Our target is a LexA repressor DNA-binding domain-containing protein from Streptomyces: MNEVPTERQVQILRAIRSWIAEHGEGPSLRQIGDLVGLSSTASVAYQLARMEELGMISRSARRWHSVRLGG

Our starting binder is this nanobody: QVQLVESGGGSVQAGGSLRLSCAASGNTFKIRELGWFRQGPGKEREGVASIARIIGFPYYTDSVKGRFTISQDNAKNTIYLQMNSLKPEDTAMYFCAGVRGIPFGPLKKEEVAYWGRGTQVTVSS

A model of the two together, with the target as the first chain:
Amino acid sequence: MNEVPTERQVQILRAIRSWIAEHGEGPSLRQIGDLVGLSSTASVAYQLARMEELGMISRSARRWHSVRLGG
Amino acid sequence: QVQLVESGGGSVQAGGSLRLSCAASGNTFKIRELGWFRQGPGKEREGVASIARIIGFPYYTDSVKGRFTISQDNAKNTIYLQMNSLKPEDTAMYFCAGVRGIPFGPLKKEEVAYWGRGTQVTVSS
């Protein structure tokens, strides 16, 4: 299957990579939402889960995400 | 069934420039990030720079920031590494690397799915 990220998913990926490059640590769901204009952390979590299911993000990115979500 | 072929290596004096190319062929749609690692004499292979093909956002290791620029030409399935202000410590075999998933941070060698054969860069003082 050819899986192409949605525009929203691209925005989220860019925001996370920019944040980590600047801060050296992963952003929270709330911080991601603020960066991309989503007021609901559930909407952010849904998008990240979708990208994980589609294999769009790496194993190390999944660990960053999972640690922040599991907290 | 994926091939990564590097070119552009060579010898240059300190302060000089080189441009590396890595052409990807085969089932390249599975490769979401491409990048460069290098291995100097007696050292471990280390990440240098990488770029996520769809989002275009690059990462650089601290030692090359401001001197190296990674770029891509998706129509040619090719990435480039422009290396300016070269130093003797940049001497290494440079490897093209591809991974299936986009990392949030710098590319880790343990996540690399495809390696090129490498191209030698030698910087003399």
């Amino acid at each position: 299957m050819n899986e192409v990220p949605t525009e929203r998913q691209v925005q989220i990926l860019r925001a996370i990579r920019s944040w980590i490059a600047e801060h050296g640590e992963g952003p929270s769901l709330r911080q991601i939402g603020d960066l991309v204009g989503l007021s609901s952390t559930a909407s952010v979590a849904y998008q990240l889960a979708r990208m994980e299911e589609l294999g769009m993000i790496s194993r190390s990115a999944r660990r960053w995400h999972s640690v922040r979500l599991g907290g | 069934q994926v091939q990564l072929v590097e070119s552009g290596g060579g010898s240059v004096q300190a302060g000089g420039s080189l441009r590396l190319s890595c052409a990807a062929s085969g089932n390249t749609f599975k490769i979401r990030e491409l990048g460069w690692f290098r291995q100097g004499p007696g050292k471990e292979r280390e990440g240098v720079a990488s770029i996520a093909r769809i989002i275009g956002f690059p990462y650089y290791t601290d030692s090359v920031k401001g001197r190296f620029t990674i770029s891509q030409d998706n129509a040619k399935n090719t990435i480039y590494l422009q290396m300016n202000s070269l130093k003797p410590e940049d001497t290494a075999m440079y490897f093209c690397a591809g991974v299936r998933g986009i990392p949030f941070g710098p590319l880790k060698k343990e996540e690399v799915a495809y390696w090129g054969r490498g191209t030698q860069v030698t910087v003399s003082s």

The site we will watch includes a target helix bearing V10, L13, R14, I16, R17, S18, I20 and A21, with loops at E3 to P5 and G24 to P27 on either side. The loop from G55 to S58 and the helical residues L48, L54, R63 and W64 complete it.

Every structure and outcome here is a model's prediction, and none has been checked at the bench. Numbering runs sequentially along each chain, without an antibody scheme. Swaps are always in the binder, and each design is compared with the parent sequence, the best one so far.

## Design 1: A52W

We begin in CDR2, replacing a tiny alanine with tryptophan. The starting binder has no reliable placement on the target, so we cannot say what A52 touches.

For binding, A52W is predicted to be detrimental. The placement stays uncertain; perhaps the large ring has too little room.

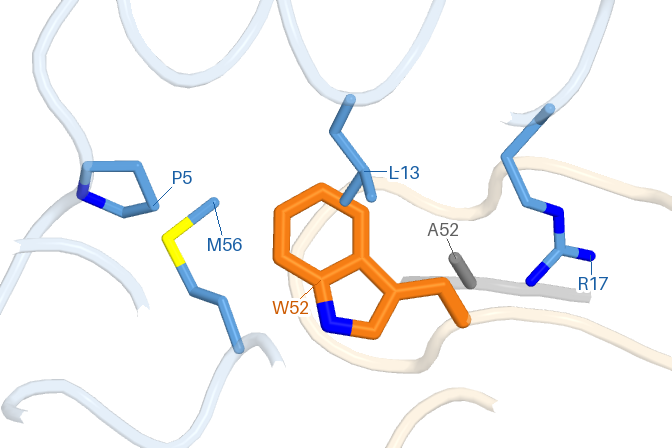
A52W near target P5, L13, R17 and M56, with the old side chain gray, the new one orange and target residues blue. In every panel, a dashed line is a polar contact in that particular model; some don't hold up in repeat predictions, and the text doesn't count them.

## Design 2: S50I+F104I

Next, isoleucine replaces both a CDR2 serine and a CDR3 phenylalanine, neither with known contacts.

Judged against the parent sequence, S50I+F104I confers diminished predicted binding. No dependable pose emerges, and we cannot separate the two swaps.

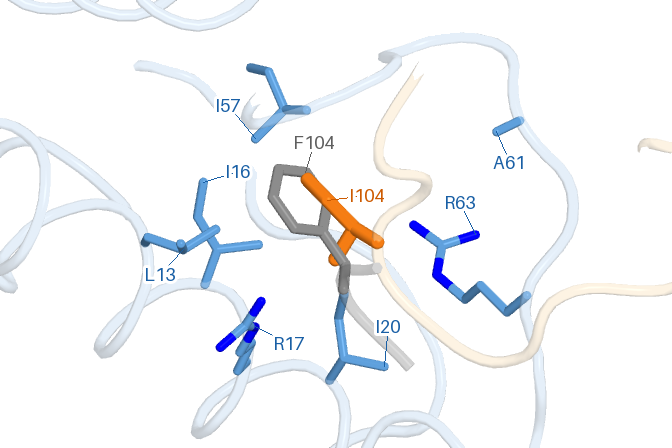
F104I with target residues including I16, I20, I57 and A61.

## Design 3: R32F

In CDR1, we trade a positive charge for an aromatic ring. What R32 touches is uncertain at this stage.

The R32F variant is expected to bind about the same. With its position still unsettled, there are no contacts to interpret.

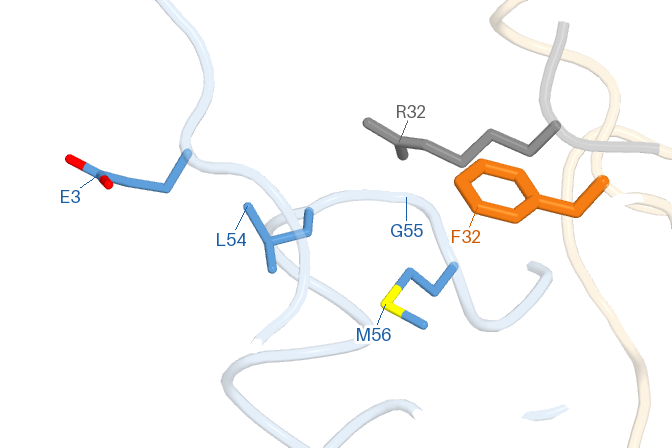
R32F beside target E3, L54, G55 and M56.

## Design 4: S50K

Back in CDR2, S50, still without assignable partners, becomes a long, positive lysine.

With S50K, the modelled binder holds the target less firmly. The pose remains doubtful, so poor tolerance of size or charge is only a guess.

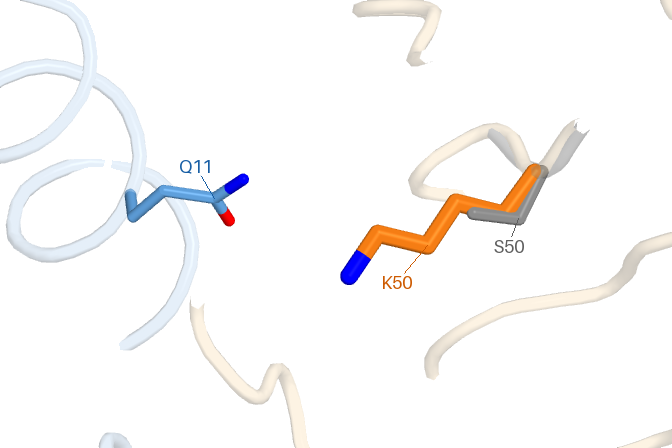
S50K near target Q11, with the old binder laid onto the new pose.

## Design 5: Y59E

Now a CDR2 tyrosine, whose contacts are also unknown, becomes a negative glutamate.

Introduced into this binder, Y59E is a predicted setback. Again we get no trustworthy arrangement, although a charge may be unwelcome here.

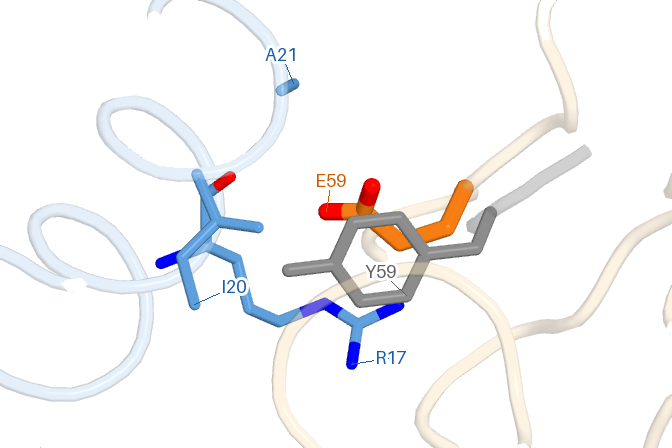
Y59E alongside target R17, I20 and A21.

## Design 6: Y59L

We take the same unplaced tyrosine and try leucine, which is smaller and wholly nonpolar.

For binding, Y59L is predicted to be beneficial. A credible pose appears, with L59 resting against the target helix at R17, I20 and A21. Those two nonpolar residues and the arginine's hydrocarbon stem plausibly suit a compact, greasy side chain better than tyrosine or glutamate. This becomes the parent sequence.

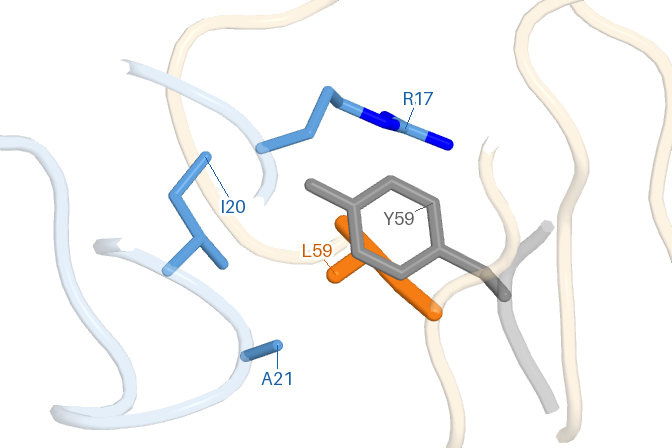
Y59L alongside target R17, I20 and A21.

## Design 7: L59R+I102V

Here arginine replaces the leucine lying against target R17, I20 and A21, while valine shortens I102 in CDR3. That isoleucine contacts target L13 and makes backbone-to-backbone hydrogen bonds with target M56 and S58.

Relative to the parent sequence, L59R+I102V confers greatly diminished predicted binding. The pose becomes unreliable. Arginine might repel target R17, and valine might fall short of L13; either or both could be responsible.

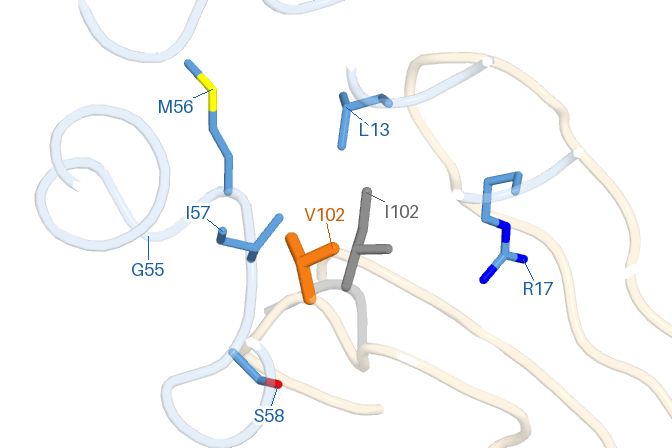
I102V laid onto the earlier design's pose, near target L13, R17 and G55 to S58.

## Design 8: F104L

In CDR3, F104 sits against target I16, A61 and W64. Leucine keeps the hydrophobic character but drops the ring.

The F104L variant is expected to bind better. L104 nestles against target I57 and W64. Elsewhere, binder P106 gains contact with target E25, while binder A52 loses target R17. Leucine's shape may let the loop settle more comfortably, and we carry it forward.

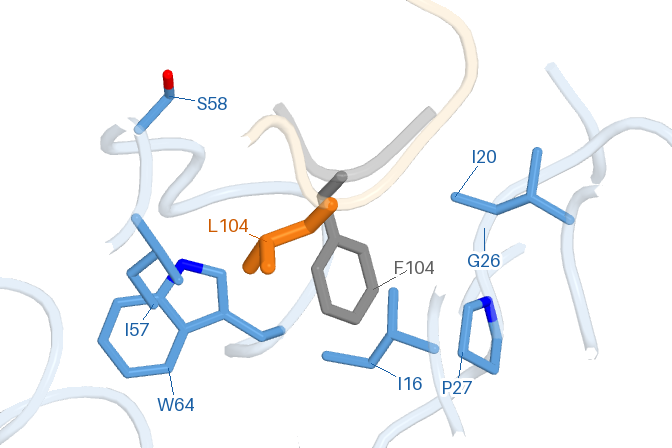
F104L among target residues including I16, I20, I57 and W64.

## Design 9: I55M+I102V

I55 in CDR2 leans on target L13 and R14, and its backbone hydrogen-bonds to R14. It becomes a flexible methionine, while I102, which meets target L13, M56 and S58, becomes valine.

With I55M+I102V, the modelled binder holds the target far less firmly, and its placement is no longer dependable. Both designs containing I102V fare very badly, which casts suspicion on valine, but we never see that swap alone.

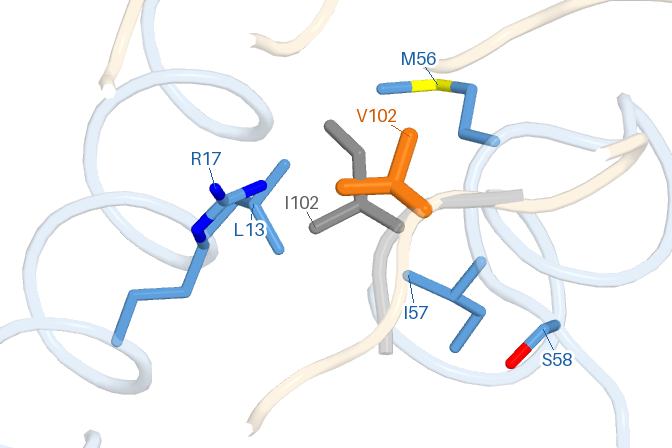
I102V near target L13, R17, M56, I57 and S58.

## Design 10: G105E+A113N

Both swaps are in CDR3. G105 only grazes target I20 and G26, and A113 has no lasting contact.

In this binder, G105E+A113N is a predicted improvement. E105 lies against target R63, while N113 still has no steady partner. A negative side chain beside arginine is a plausible explanation, but no salt bridge is evident, and N113 could act indirectly. Both swaps join the parent sequence.

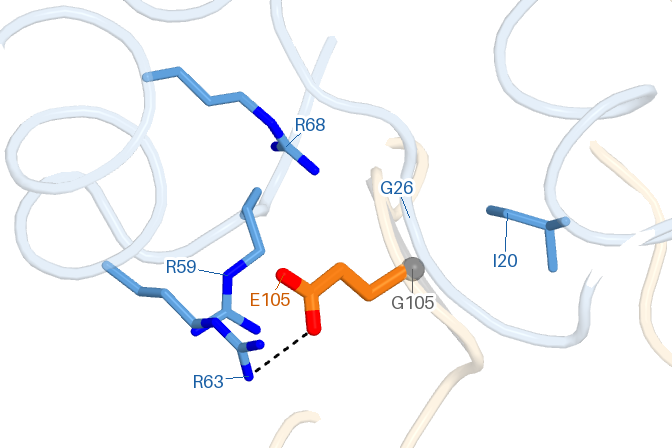
G105E with target I20, G26, R59, R63 and R68.

## Design 11: E111D

E111 in CDR3 makes no persistent contact with the target. Aspartate keeps its charge on a shorter arm.

For binding, E111D is predicted to be neutral. D111 merely brushes target S60, probably too lightly to matter, so we keep glutamate.

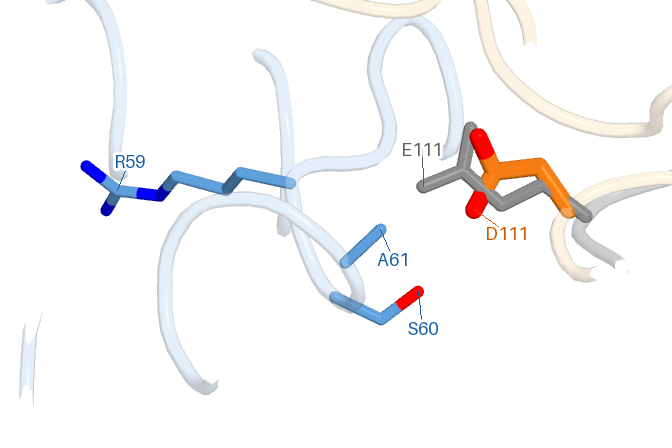
E111D near target R59, S60 and A61.

## Design 12: G101S

G101 in CDR3 skims the target loop from G55 to S58. Serine adds a small polar side chain.

Compared with the parent sequence, G101S confers diminished predicted binding. S101 hydrogen-bonds to the backbone of target G55 and contacts target I57, but neighboring binder I102 loses its backbone bond to target S58. Glycine probably lets the two backbones pair closely. Notice that a new hydrogen bond can cost an existing one.

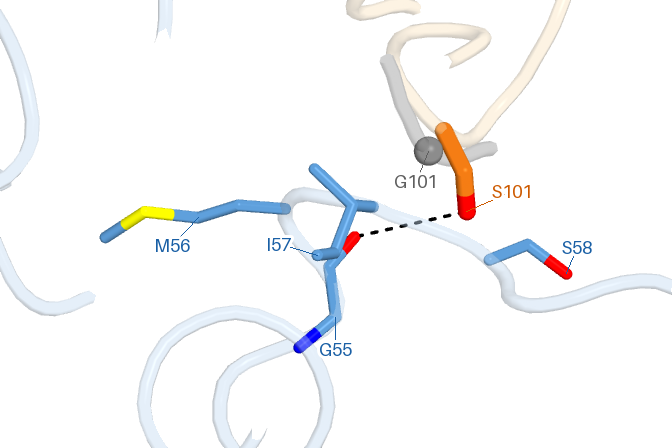
G101S beside target G55, M56, I57 and S58.

## Design 13: K30R

K30 in CDR1 has no steady partner on the target, and arginine preserves its positive charge.

The K30R variant is expected to bind essentially no differently. R30 also stays clear of the interface, which likely explains why. We retain lysine.

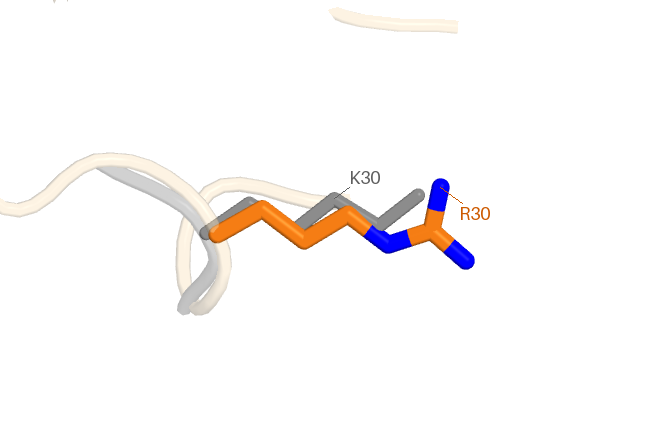
K30R, with no target residue close enough to be drawn.

## Design 14: I55F

In the current parent sequence, I55 touches target V10 and L13, with its backbone bonded to target R14. We try a broad aromatic ring.

With I55F, the modelled binder holds the target less firmly. F55 meets target L13, R14 and R17, but the V10 contact and the hydrogen bond disappear, and binder F57 loses its packing against R14. Isoleucine's compact, branched shape seems to seat CDR2 better on this helix.

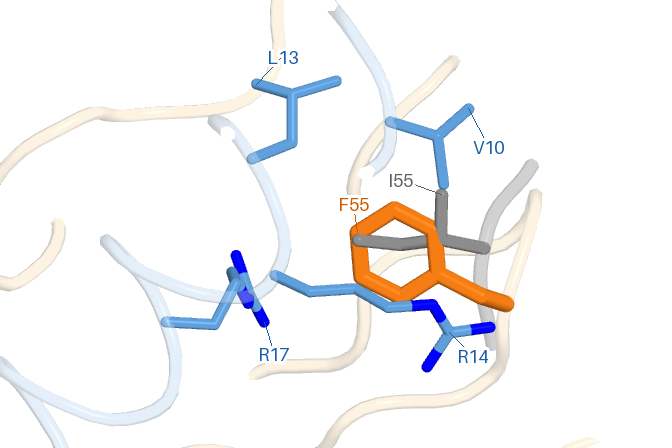
I55F with target V10, L13, R14 and R17.

## Design 15: F29S+K108R

We make F29 in CDR1 small and polar, and exchange one positive residue for another in CDR3. Neither original residue touches the target consistently.

Introduced together, F29S+K108R is a neutral change for predicted binding. S29 just reaches target M1 and N2, and R108 finds no steady partner. Both positions look peripheral, and neither swap is kept.

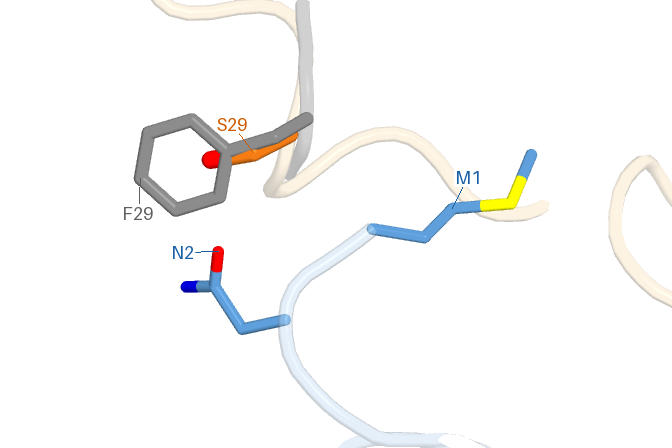
F29S near target M1 and N2.

## Design 16: L104F+K108R

L104 now rests against target I16, I57 and W64. We restore phenylalanine and again swap K108, which has no regular contact.

For binding, L104F+K108R is predicted to be strongly detrimental. F104 touches target I16, A61 and W64 but misses I57, and R108 remains unengaged. Binder R32 also loses its packing against target G55, as does binder F57 against target R14. Since leucine alone helped earlier, the ring is the likelier cause, perhaps by shifting the whole binder.

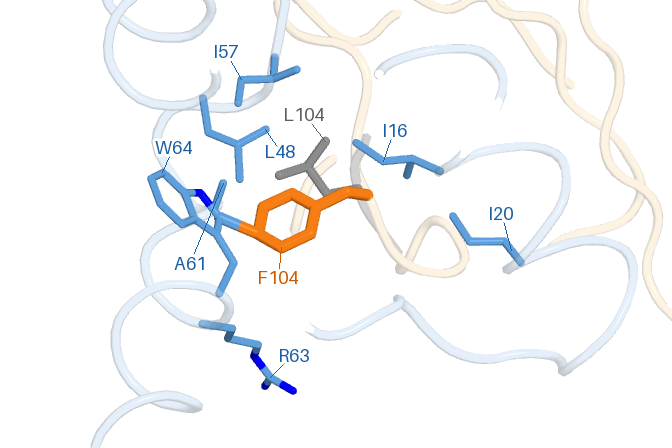
L104F among target residues including I16, I57, A61 and W64.

## Design 17: R32F

We revisit R32F, now with a pose to read. R32 lies along target G55 and M56 and hydrogen-bonds to the G55 backbone.

Judged against the parent sequence, R32F confers no appreciable change in predicted binding. F32 keeps both packing partners without the hydrogen bond, suggesting that the bond is dispensable. Arginine stays.

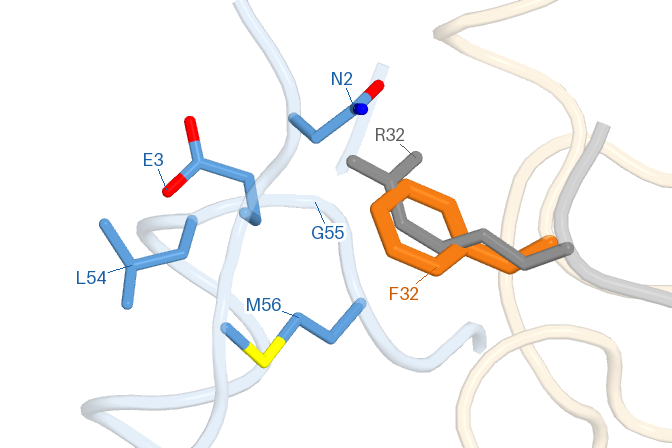
R32F beside target N2, E3, L54, G55 and M56.

## Design 18: S50Q

S50 makes only glancing contact with target R17. Glutamine is longer, but still polar and uncharged.

The S50Q variant is expected to bind worse. Q50 gets no better purchase on R17, and binder F57 loses its packing against target R14. Every larger residue tried at 50 has come with a decline, so space may be tight there.

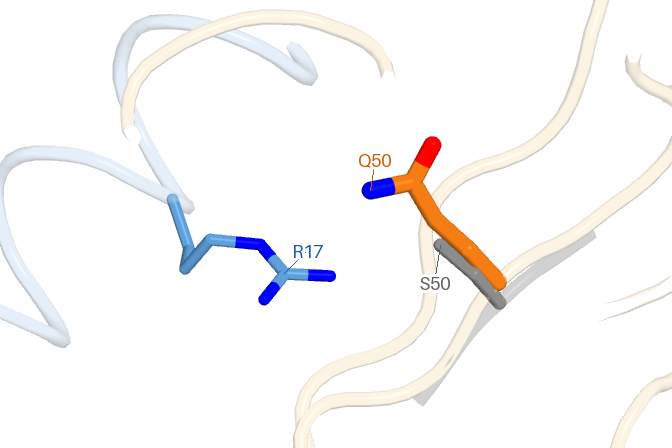
S50Q near target R17.

## Design 19: R32H

This time histidine replaces R32, which covers target G55 and M56 and bonds to the G55 backbone.

With R32H, the modelled binder holds the target about as firmly. H32 preserves the hydrogen bond and the M56 contact, though it no longer lies against G55. This position apparently accepts several sizeable side chains, and the parent sequence stands.

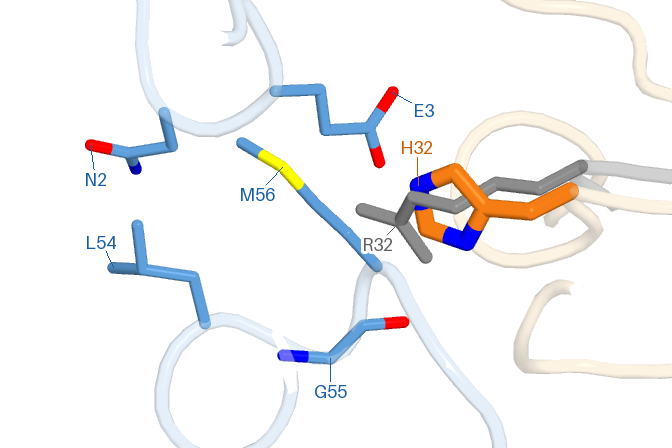
R32H beside target N2, E3, L54, G55 and M56.

## The overall best

Design 10 comes out on top, carrying Y59L+F104L+G105E+A113N. Its predicted binding is far better than the start's, although the modelled interface is only moderately certain.

Here is its sequence: QVQLVESGGGSVQAGGSLRLSCAASGNTFKIRELGWFRQGPGKEREGVASIARIIGFPLYTDSVKGRFTISQDNAKNTIYLQMNSLKPEDTAMYFCAGVRGIPLEPLKKEEVNYWGRGTQVTVSS

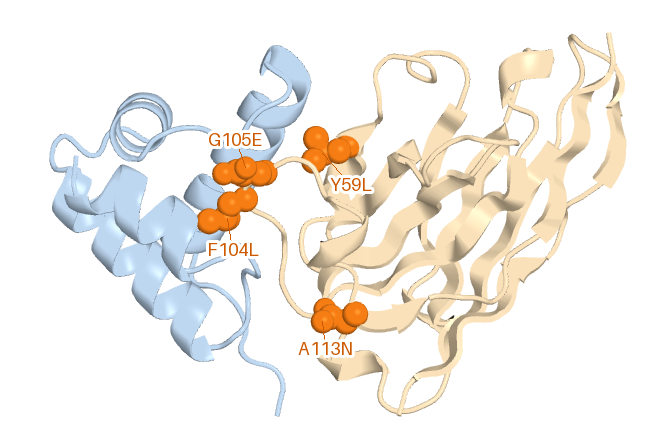
The whole final complex, with the target pale blue, the binder pale orange and side chains that differ from the start as orange spheres.

So what does this target want? Along its helix, the predictions favor hydrophobic residues of the right shape in CDR2: I55 against target V10 and L13, F57 across R14, R17 and S18, and L59 over R17, I20 and A21. The backbones of I55 and F57 bond to target R14 and R17, respectively. Around them, binder E33 forms a salt bridge with target R17, I54 contacts target P5, and framework K65 bonds to the backbone of target A21. Those three and F57 were never varied, so their importance is inferred from contacts.

In CDR3, the predictions favor glycine at 101, with I102 pairing its backbone with target M56 and S58 while reaching L13. They prefer leucine at 104, against target I16, I57 and W64. E105, favored only in company with N113, meets target R63, and P106 covers target I20, G24 and E25.

They argue against charge at 59, aromatic rings at 55 and 104, and added bulk at 50, 52 and 101, and they suggest caution about shortening I102. Position 32 appears flexible, and the swaps tried at 29, 30, 108 and 111 seem to offer little. Above all, the predictions favor well-fitted nonpolar side chains that leave the backbone hydrogen bonds intact.